# Mutating a nanobody at its interface with a MerR-type protein

The target is an HTH merR-type domain-containing protein from Lactobacillaceae.

Target sequence: MMNLLYQPNVTGGQAKLDKNQLMRIGAFAKAANVTIRTVRYYLECGLLPPEKRNENNQRIFNDEDLHWITNLHYLREAGMSIVELQHYTTLVREGDSSLPQRIELMREQRKRVIASIADKQEQLKVIDHKLERYLAGDSAVM

Starting nanobody, numbered sequentially rather than by an antibody scheme: QVQLVESGGGLVQAEGSLRLSCLVSGDVPFIGIMGWYRQAPGKQREFVARIIGDDIIDYADSVRGRFTISKDNSKKTLYLQMGSLQPEDTAVYYCRLLFLEDYWGQGTQVTVSS

A model of the two together, with the target as the first chain:
Amino acid sequence: MMNLLYQPNVTGGQAKLDKNQLMRIGAFAKAANVTIRTVRYYLECGLLPPEKRNENNQRIFNDEDLHWITNLHYLREAGMSIVELQHYTTLVREGDSSLPQRIELMREQRKRVIASIADKQEQLKVIDHKLERYLAGDSAVM
Amino acid sequence: QVQLVESGGGLVQAEGSLRLSCLVSGDVPFIGIMGWYRQAPGKQREFVARIIGDDIIDYADSVRGRFTISKDNSKKTLYLQMGSLQPEDTAVYYCRLLFLEDYWGQGTQVTVSS
Repeated sequence: MMNLLYQPNVTGGQAKLDKNQLMRIGAFAKAANVTIRTVRYYLECGLLPPEKRNENNQRIFNDEDLHWITNLHYLREAGMSIVELQHYTTLVREGDSSLPQRIELMREQRKRVIASIADKQEQLKVIDHKLERYLAGDSAVM
Repeated sequence: QVQLVESGGGLVQAEGSLRLSCLVSGDVPFIGIMGWYRQAPGKQREFVARIIGDDIIDYADSVRGRFTISKDNSKKTLYLQMGSLQPEDTAVYYCRLLFLEDYWGQGTQVTVSS
């Protein structure tokens, strides 16, 4: 199972704790390759673990939060709605008992992605045909 | 297959310099958090340096001012320039890439003799 849970998940040795291993929201958004607005939106939607704060009351994020948000965002970009992601997040937090439901969610999402790929392939054929006609000098083609 | 392959380690005298490289290959984006960790014999692996995105850089206090982390996006390569090396820097140095998955290299030995 891909580790999409919020729990610490470190392969290999553990580094000594260092405040530089924590990120404020700006660095976290950069690390996740999303905007700060997206991070705030996911927090508001309950899609990220409950916020943590440092002694200066600033939001902080760790490596496990990064692993989670990058996987969640990829599912969003693949076409899952916010409501579907909220359901998925709840299922992941339930652990092994929800595995059949998570498999079914991913199978449905897989079907939608496959259909989207097929649609894009057809669109590419149209573009390729237009390019072929233009490169052959047919300037009247729409 | 995704691979992180470190190179550039070796034996060097105190006050010397080394440059480590980490080539990231395979079907993985060269983004997220990239960094260097090290593990001396009998000690826990410890943080050395990281780049977040392209421009946020953090160093462990023990290496600040002596080590410089950088990367080349076009070559998918992460670097660590180590200067003013001391025997205490002797360790296996590991490259790390964290984004969708948490990837680690196999490590490269750095040995600093006095």

All structures and mutational effects described here are computed, and none is measured experimentally.

## 1. D58Y + F99L + L100Y

D58Y + F99L + L100Y appears to impair predicted binding severely. In the starting nanobody, CDR3 residues Phe99 and Leu100 lie against the target helix bearing Thr70 and Tyr74 and hydrogen-bond to it through their backbones. Asp58, in CDR2, has no stable partner. The mutant yields no reliable complex, so the responsible change is unknown.

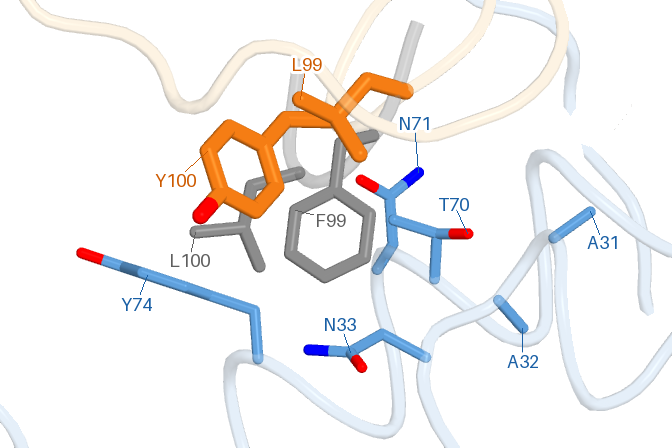
F99L and L100Y near target Ala32, Asn33, Thr70, Asn71 and Tyr74, with old side chains gray, new ones orange and target residues blue. Throughout, dashed lines are the polar contacts of just the one model drawn; the description keeps to bonds found in a majority of the models.

## 2. D58Q

The D58Q variant is predicted to lose affinity. Gln58 only grazes target Asn20, Gln21 and Leu22, and the nanobody shifts. Its Tyr37 gains a hydrogen bond to target Gln21, and its Arg50 trades a bond to the Leu22 backbone for a salt bridge with Asp63. In CDR3, however, Phe99 leaves target Tyr74 and Leu100 stops packing against Asn71, which may outweigh the gains.

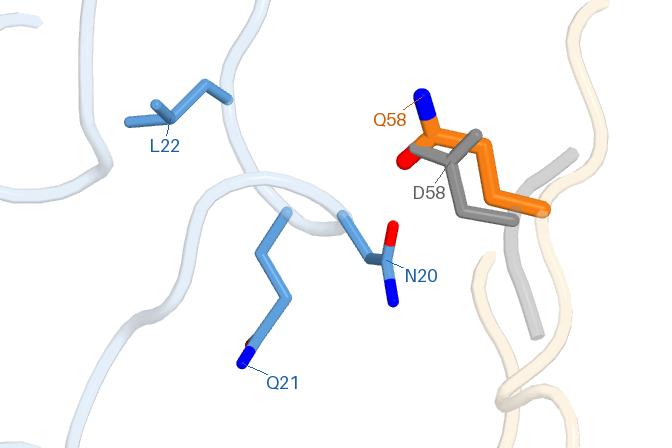
D58Q beside target Asn20, Gln21 and Leu22.

## 3. D58Q + D102Y

Relative to the starting design, D58Q + D102Y seems to strongly disfavor complex formation in the model. Neither original aspartate holds a steady contact, yet replacing both leaves no dependable pose. The contacts offer no explanation.

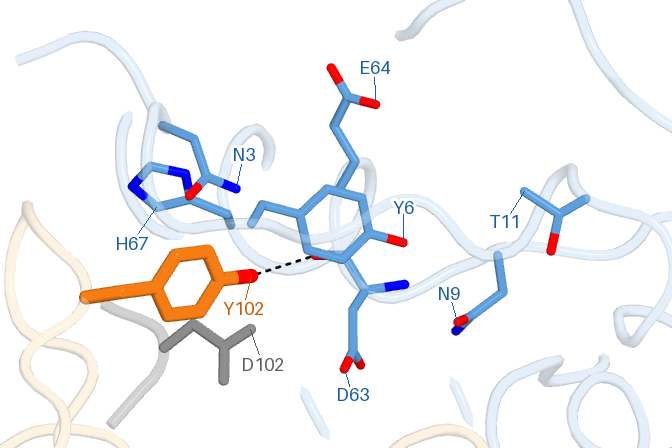
D102Y near target Tyr6, Asp63, Glu64 and His67.

## 4. R50Q + L100V

For R50Q + L100V, the computed verdict is a large loss. Arg50, in CDR2, hydrogen-bonds to the target backbone at Asn20, Gln21 and Leu22, while Leu100 covers Thr70, Asn71 and Tyr74. Shortening both side chains may loosen two anchors at once, although the model is too uncertain to show this.

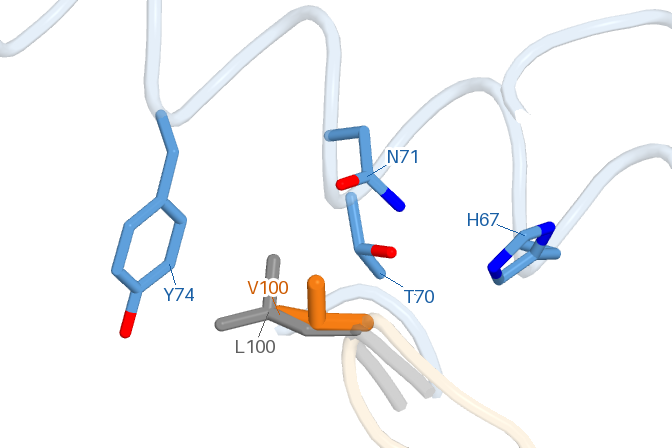
L100V, overlaid on the earlier pose, with target His67, Thr70, Asn71 and Tyr74.

## 5. L100V + D102Y

L100V + D102Y appears to weaken predicted binding greatly. The pair trims a CDR3 side chain that rests on the target helix and enlarges one that has no regular partner. No credible pose emerges, and the starting nanobody remains the best design so far.

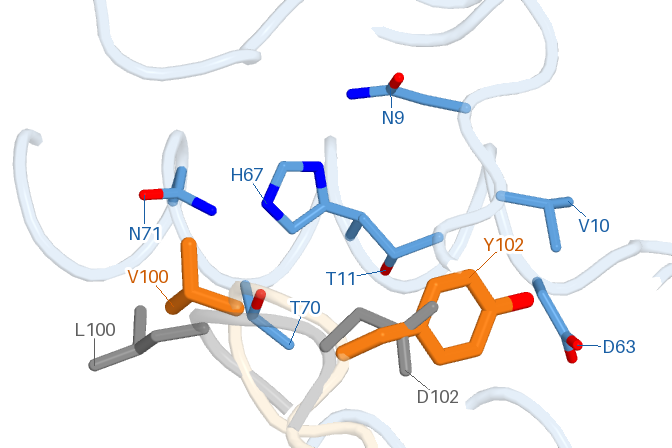
L100V and D102Y, overlaid on the earlier pose, near target Thr11, Asp63, His67, Thr70 and Asn71.

## 6. D58Q + Y59A + L100V

The D58Q + Y59A + L100V variant is expected to gain affinity. Gln58 now hydrogen-bonds to the backbone of target Leu22, which Arg50 releases while pairing with Asp63. Ala59 gives up only a glancing contact with target Asn20. Val100 no longer packs against Asn71 but keeps its backbone bonds and its hold on Thr70 and Tyr74. Framework Tyr37 also engages target Gln21.

Because D58Q alone scores as a loss, the gain depends on one or both of its companions. All three mutations carry forward.

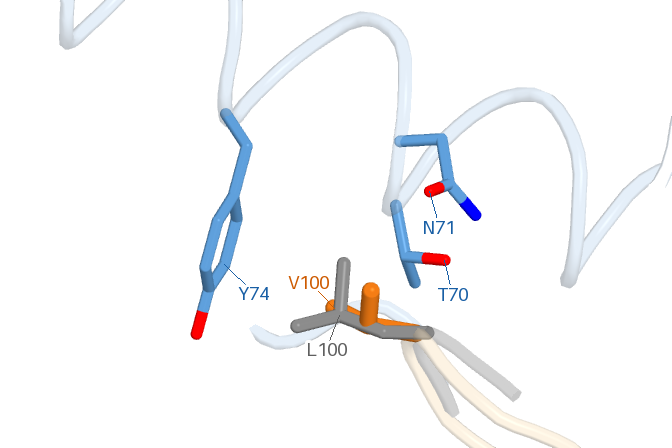
L100V against target Thr70, Asn71 and Tyr74.

## 7. I33L

Relative to the best design so far, I33L seems to favor the modelled complex. In CDR1, Ile33 touches target Met23, Ala31 and Leu66, whereas Leu33 retains only Leu66. The backbone bond to target Thr70 passes from Phe99 to Val100, and Tyr37 loses its packing against Gln21.

These contacts do not readily explain the gain. Leucine branches farther from the backbone than isoleucine and may sit more comfortably here. I33L is kept.

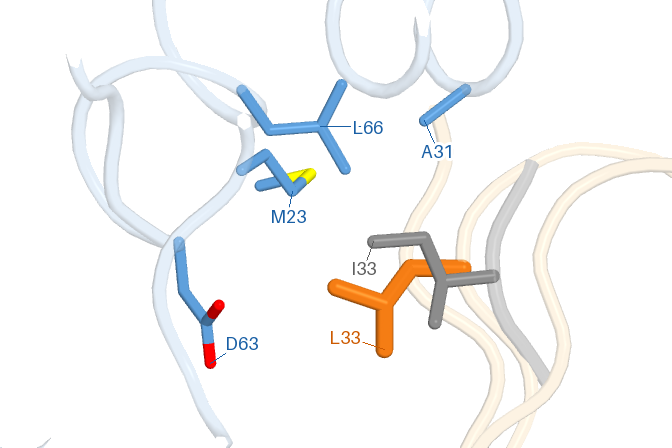
I33L among target Met23, Ala31, Asp63 and Leu66.

## 8. R50Q + D102Y

For R50Q + D102Y, the computed verdict is a gain. Gln50 gives up the salt bridge to target Asp63 but preserves the packing and backbone hydrogen bond with Gln21. Tyr102 lies against target Tyr6 and His67, ring-bearing partners that the aspartate does not steadily engage. Framework Gln44, Arg45 and Phe47 add contacts with target Lys16, Ala15 and Asp18, respectively.

Both mutations carry forward, and neither can claim the credit alone. Each also occurs in earlier losing candidates, so their value probably depends on the surrounding sequence.

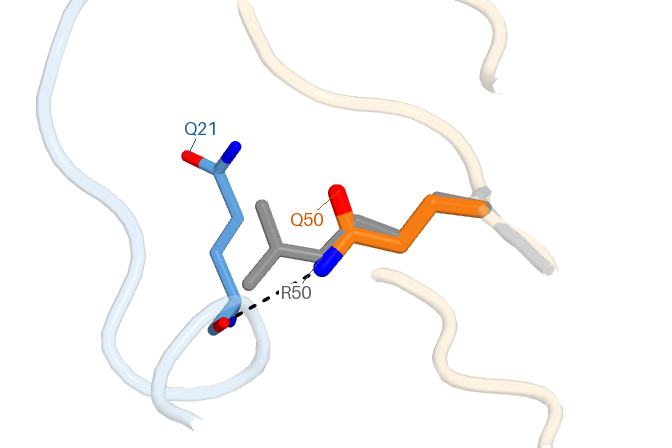
R50Q beside target Gln21, with the previous binder overlaid on the new pose.

## 9. Q50R + V100L + Y102D

Q50R + V100L + Y102D appears to impair predicted binding substantially. Restoring these starting residues recovers Arg50's salt bridge to target Asp63 and Leu100's packing against Asn71. Asp102, however, only brushes His67, and the nanobody's framework loses contacts with target Ala15, Lys16 and Lys19. The recovered interactions seem worth less than the lost ones.

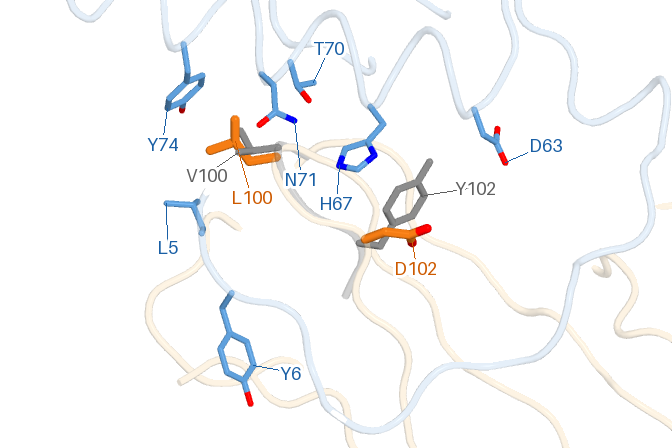
V100L and Y102D near target Tyr6, His67, Thr70, Asn71 and Tyr74.

## 10. L33Y + I56Y + V100A

The L33Y + I56Y + V100A variant is predicted to lose much of its affinity. Tyr33 reaches more of the target and hydrogen-bonds to Asp63, but neighboring Leu98 loses that residue. In CDR2, Tyr56 keeps isoleucine's contact with target Ala27 and drops Lys30. Ala100 retains backbone bonds to His67 and Asn71 but no longer covers Thr70 and Tyr74. Lost hydrophobic packing is a plausible cause, though no mutation is isolated.

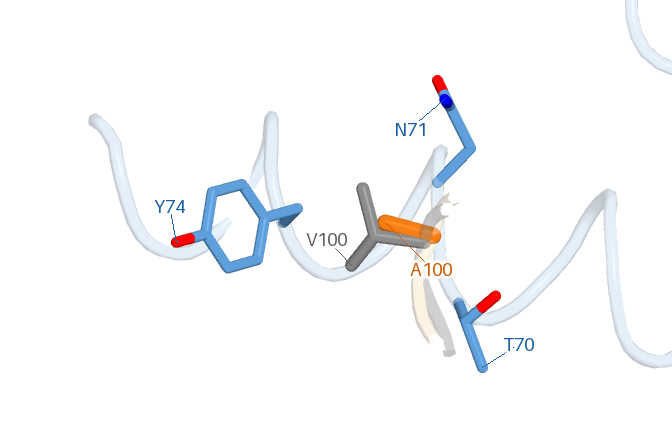
V100A facing target Thr70, Asn71 and Tyr74.

## 11. I52W

Relative to the best design so far, I52W seems to strongly disfavor the predicted complex. Ile52, in CDR2, nestles against target Met23, Ala27, Lys30 and Ala31. With tryptophan, the model finds no trustworthy pose. The small alanines let the nanobody approach this helix closely, probably leaving too little room for an indole ring.

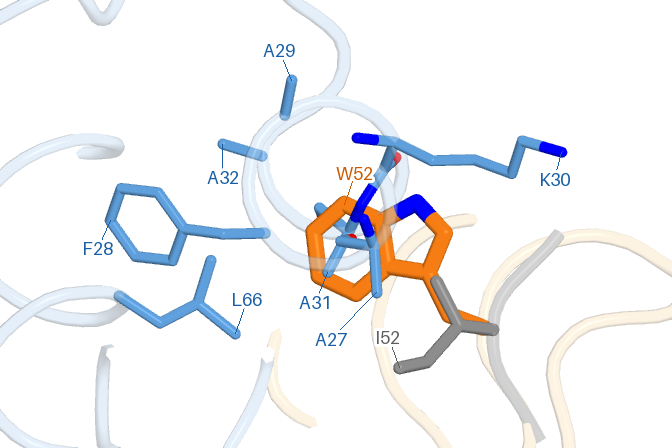
I52W, overlaid on the earlier pose, near target Ala27, Lys30, Ala31 and Leu66.

## 12. L33T + D55V + Y102N

For L33T + D55V + Y102N, the computed verdict is a heavy loss. Threonine puts a polar group where leucine meets target Leu66. Valine cannot form Asp55's salt bridge with Lys30, and asparagine lacks the ring that lies against Tyr6 and His67. Any of these could matter, and there is no reliable complex to distinguish them.

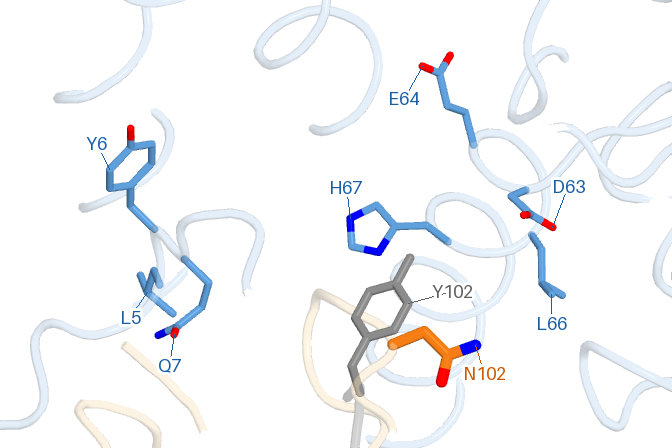
Y102N near target Tyr6, Asp63 and His67.

## 13. G53H + Y102L

G53H + Y102L appears to reduce predicted binding sharply. His53, in CDR2, presses on target Lys30, which glycine only skims. Leu102 makes just faint contact with Tyr6 and Thr11, and the nanobody's Gln50 lets go of Gln21. Hydrophobicity alone may not replace a flat ring at 102, although His53 could also be responsible.

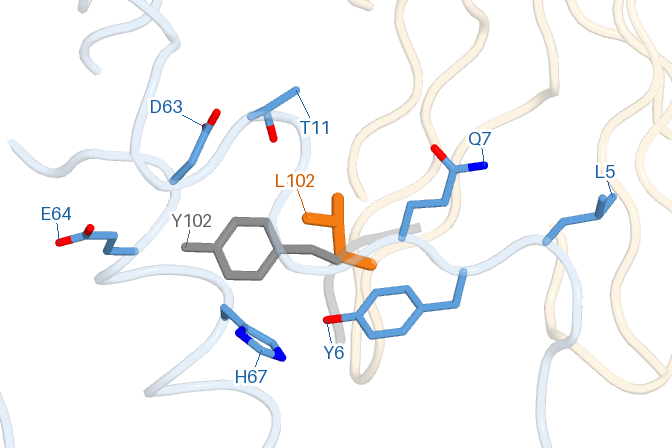
Y102L near target Tyr6, Thr11 and His67.

## 14. L33V + G53A + Y102G

The L33V + G53A + Y102G variant is expected to lose considerable affinity. Val33 still meets target Leu66, and Ala53 skims Lys30 much as glycine does. Gly102 forfeits the packing against Tyr6 and His67, and Leu98 also loses His67. Removing the tyrosine ring is the most visible cost, though it is not tested alone.

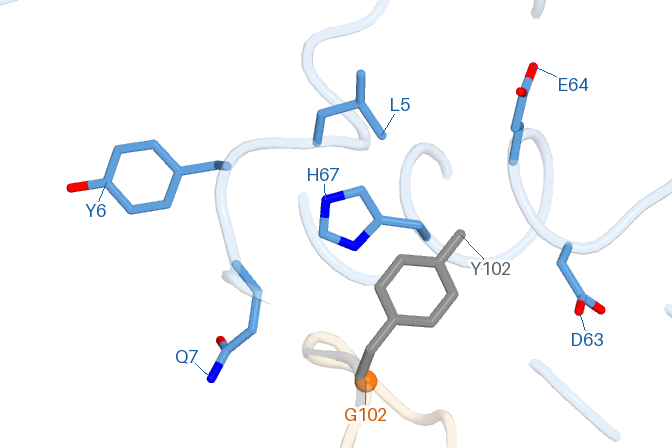
Y102G near target Tyr6, Glu64 and His67.

## 15. A59Y + L98I + V100L

Relative to the best design so far, A59Y + L98I + V100L seems to disfavor the modelled complex. Tyr59 forms a backbone hydrogen bond with target Asn20, Ile98 keeps leucine's contacts with Asp63, Leu66 and His67, and Leu100 adds packing against Asn71. The one evident loss is the salt bridge from framework Asp61 to target Lys19. The contacts explain little here, and adding more does not ensure a better prediction.

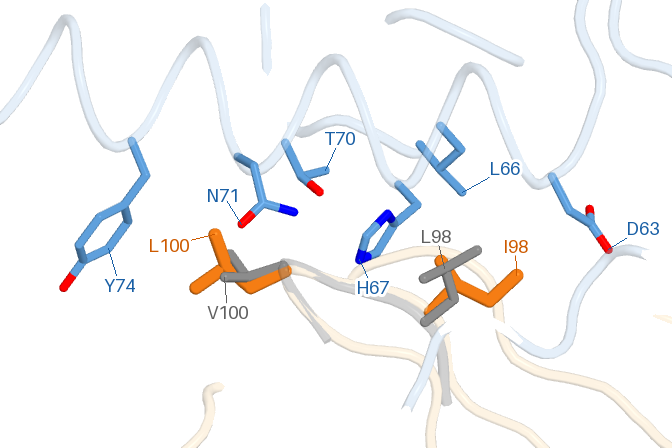
L98I and V100L along target Asp63, Leu66, His67, Thr70, Asn71 and Tyr74.

## 16. I31T + Q50T

For I31T + Q50T, the computed verdict is a loss. In CDR1, Thr31 gives up isoleucine's contact with target Asn33. Thr50 still hydrogen-bonds to Gln21, but no longer to its backbone, perhaps because threonine is shorter. The nanobody's Phe47, Asp61 and Tyr102 also lose target Asp18, Lys19 and Tyr6, respectively.

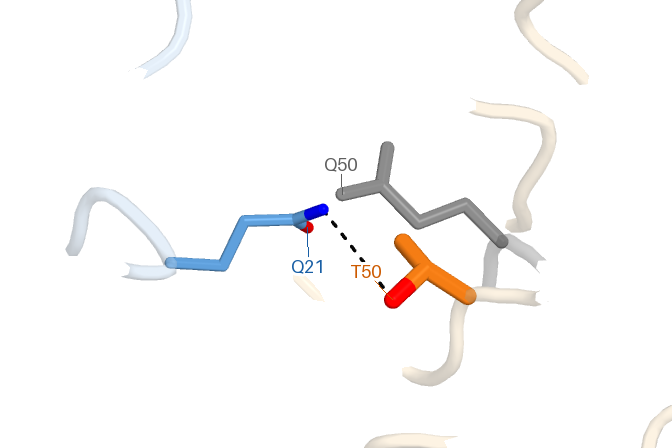
Q50T beside target Gln21.

## 17. D55S + L98D + Y102F

D55S + L98D + Y102F appears to impair predicted binding severely, and no dependable pose results. Serine removes the charge that pairs with target Lys30, while Asp98 would place a negative charge beside target Asp63 and hydrophobic Leu66. These seem likelier causes than the conservative Y102F, but the three cannot be separated.

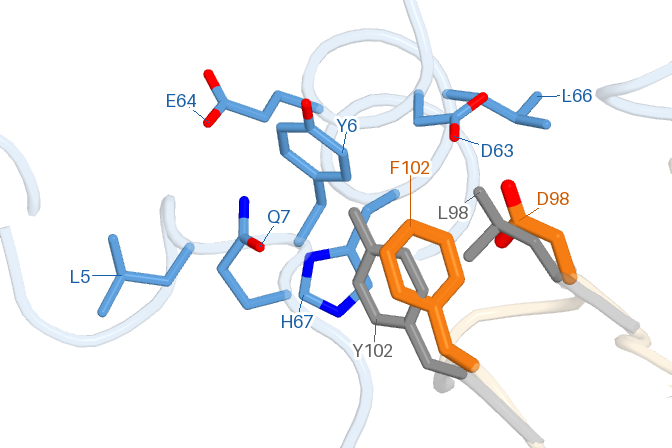
L98D and Y102F, overlaid on the earlier pose, near target Tyr6, Asp63, Leu66 and His67.

## The resulting design and what the target favors

The best design overall is candidate 8, which carries I33L + R50Q + D58Q + Y59A + L100V + D102Y. Its interface is confidently modelled, and it is predicted to bind far better than the starting nanobody.

Final sequence: QVQLVESGGGLVQAEGSLRLSCLVSGDVPFIGLMGWYRQAPGKQREFVAQIIGDDIIQAADSVRGRFTISKDNSKKTLYLQMGSLQPEDTAVYYCRLLFVEYYWGQGTQVTVSS

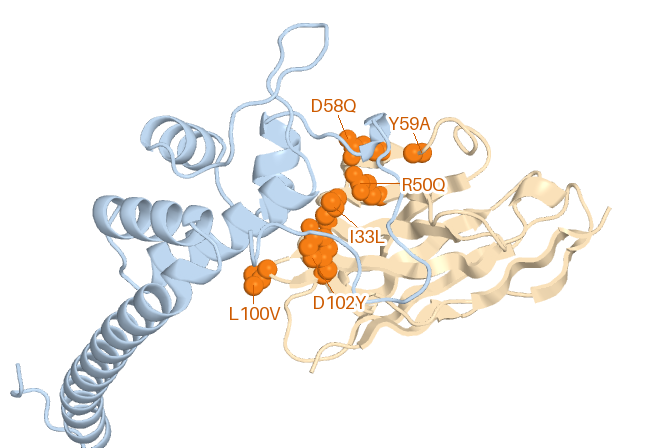
The final complex, with the target pale blue, the nanobody pale orange and side chains that differ from the start as orange spheres.

Along the target helix from Asp63 to Tyr74, the predictions favor a largely hydrophobic CDR3. Leu98, Phe99 and Val100 supply packing, the backbone at 100 supplies hydrogen bonds, and Arg96 pairs with target Asp63. Leucine at binder position 33 suits target Leu66, and in this background tyrosine at 102 suits Tyr6 and His67.

Around target Ala27 to Asn33, the favored design keeps compact aliphatic residues at binder positions 31, 52 and 56, with Asp55 opposite Lys30. At target Asn20 to Leu22, it uses Gln50 and Gln58 to reach the backbone, alongside a small Ala59. Framework Tyr37, Gln44, Arg45, Phe47, Asp61 and Trp104 extend the interface over the target's N-terminal region.

The predictions argue most directly against tryptophan at 52. With less certainty, since these changes come in combinations, they discourage an acid at 98, alanine at 100, and the loss of Asp55 or Tyr102. They also favor judging mutations in context, as D58Q is a predicted loss on its own yet belongs to the best design.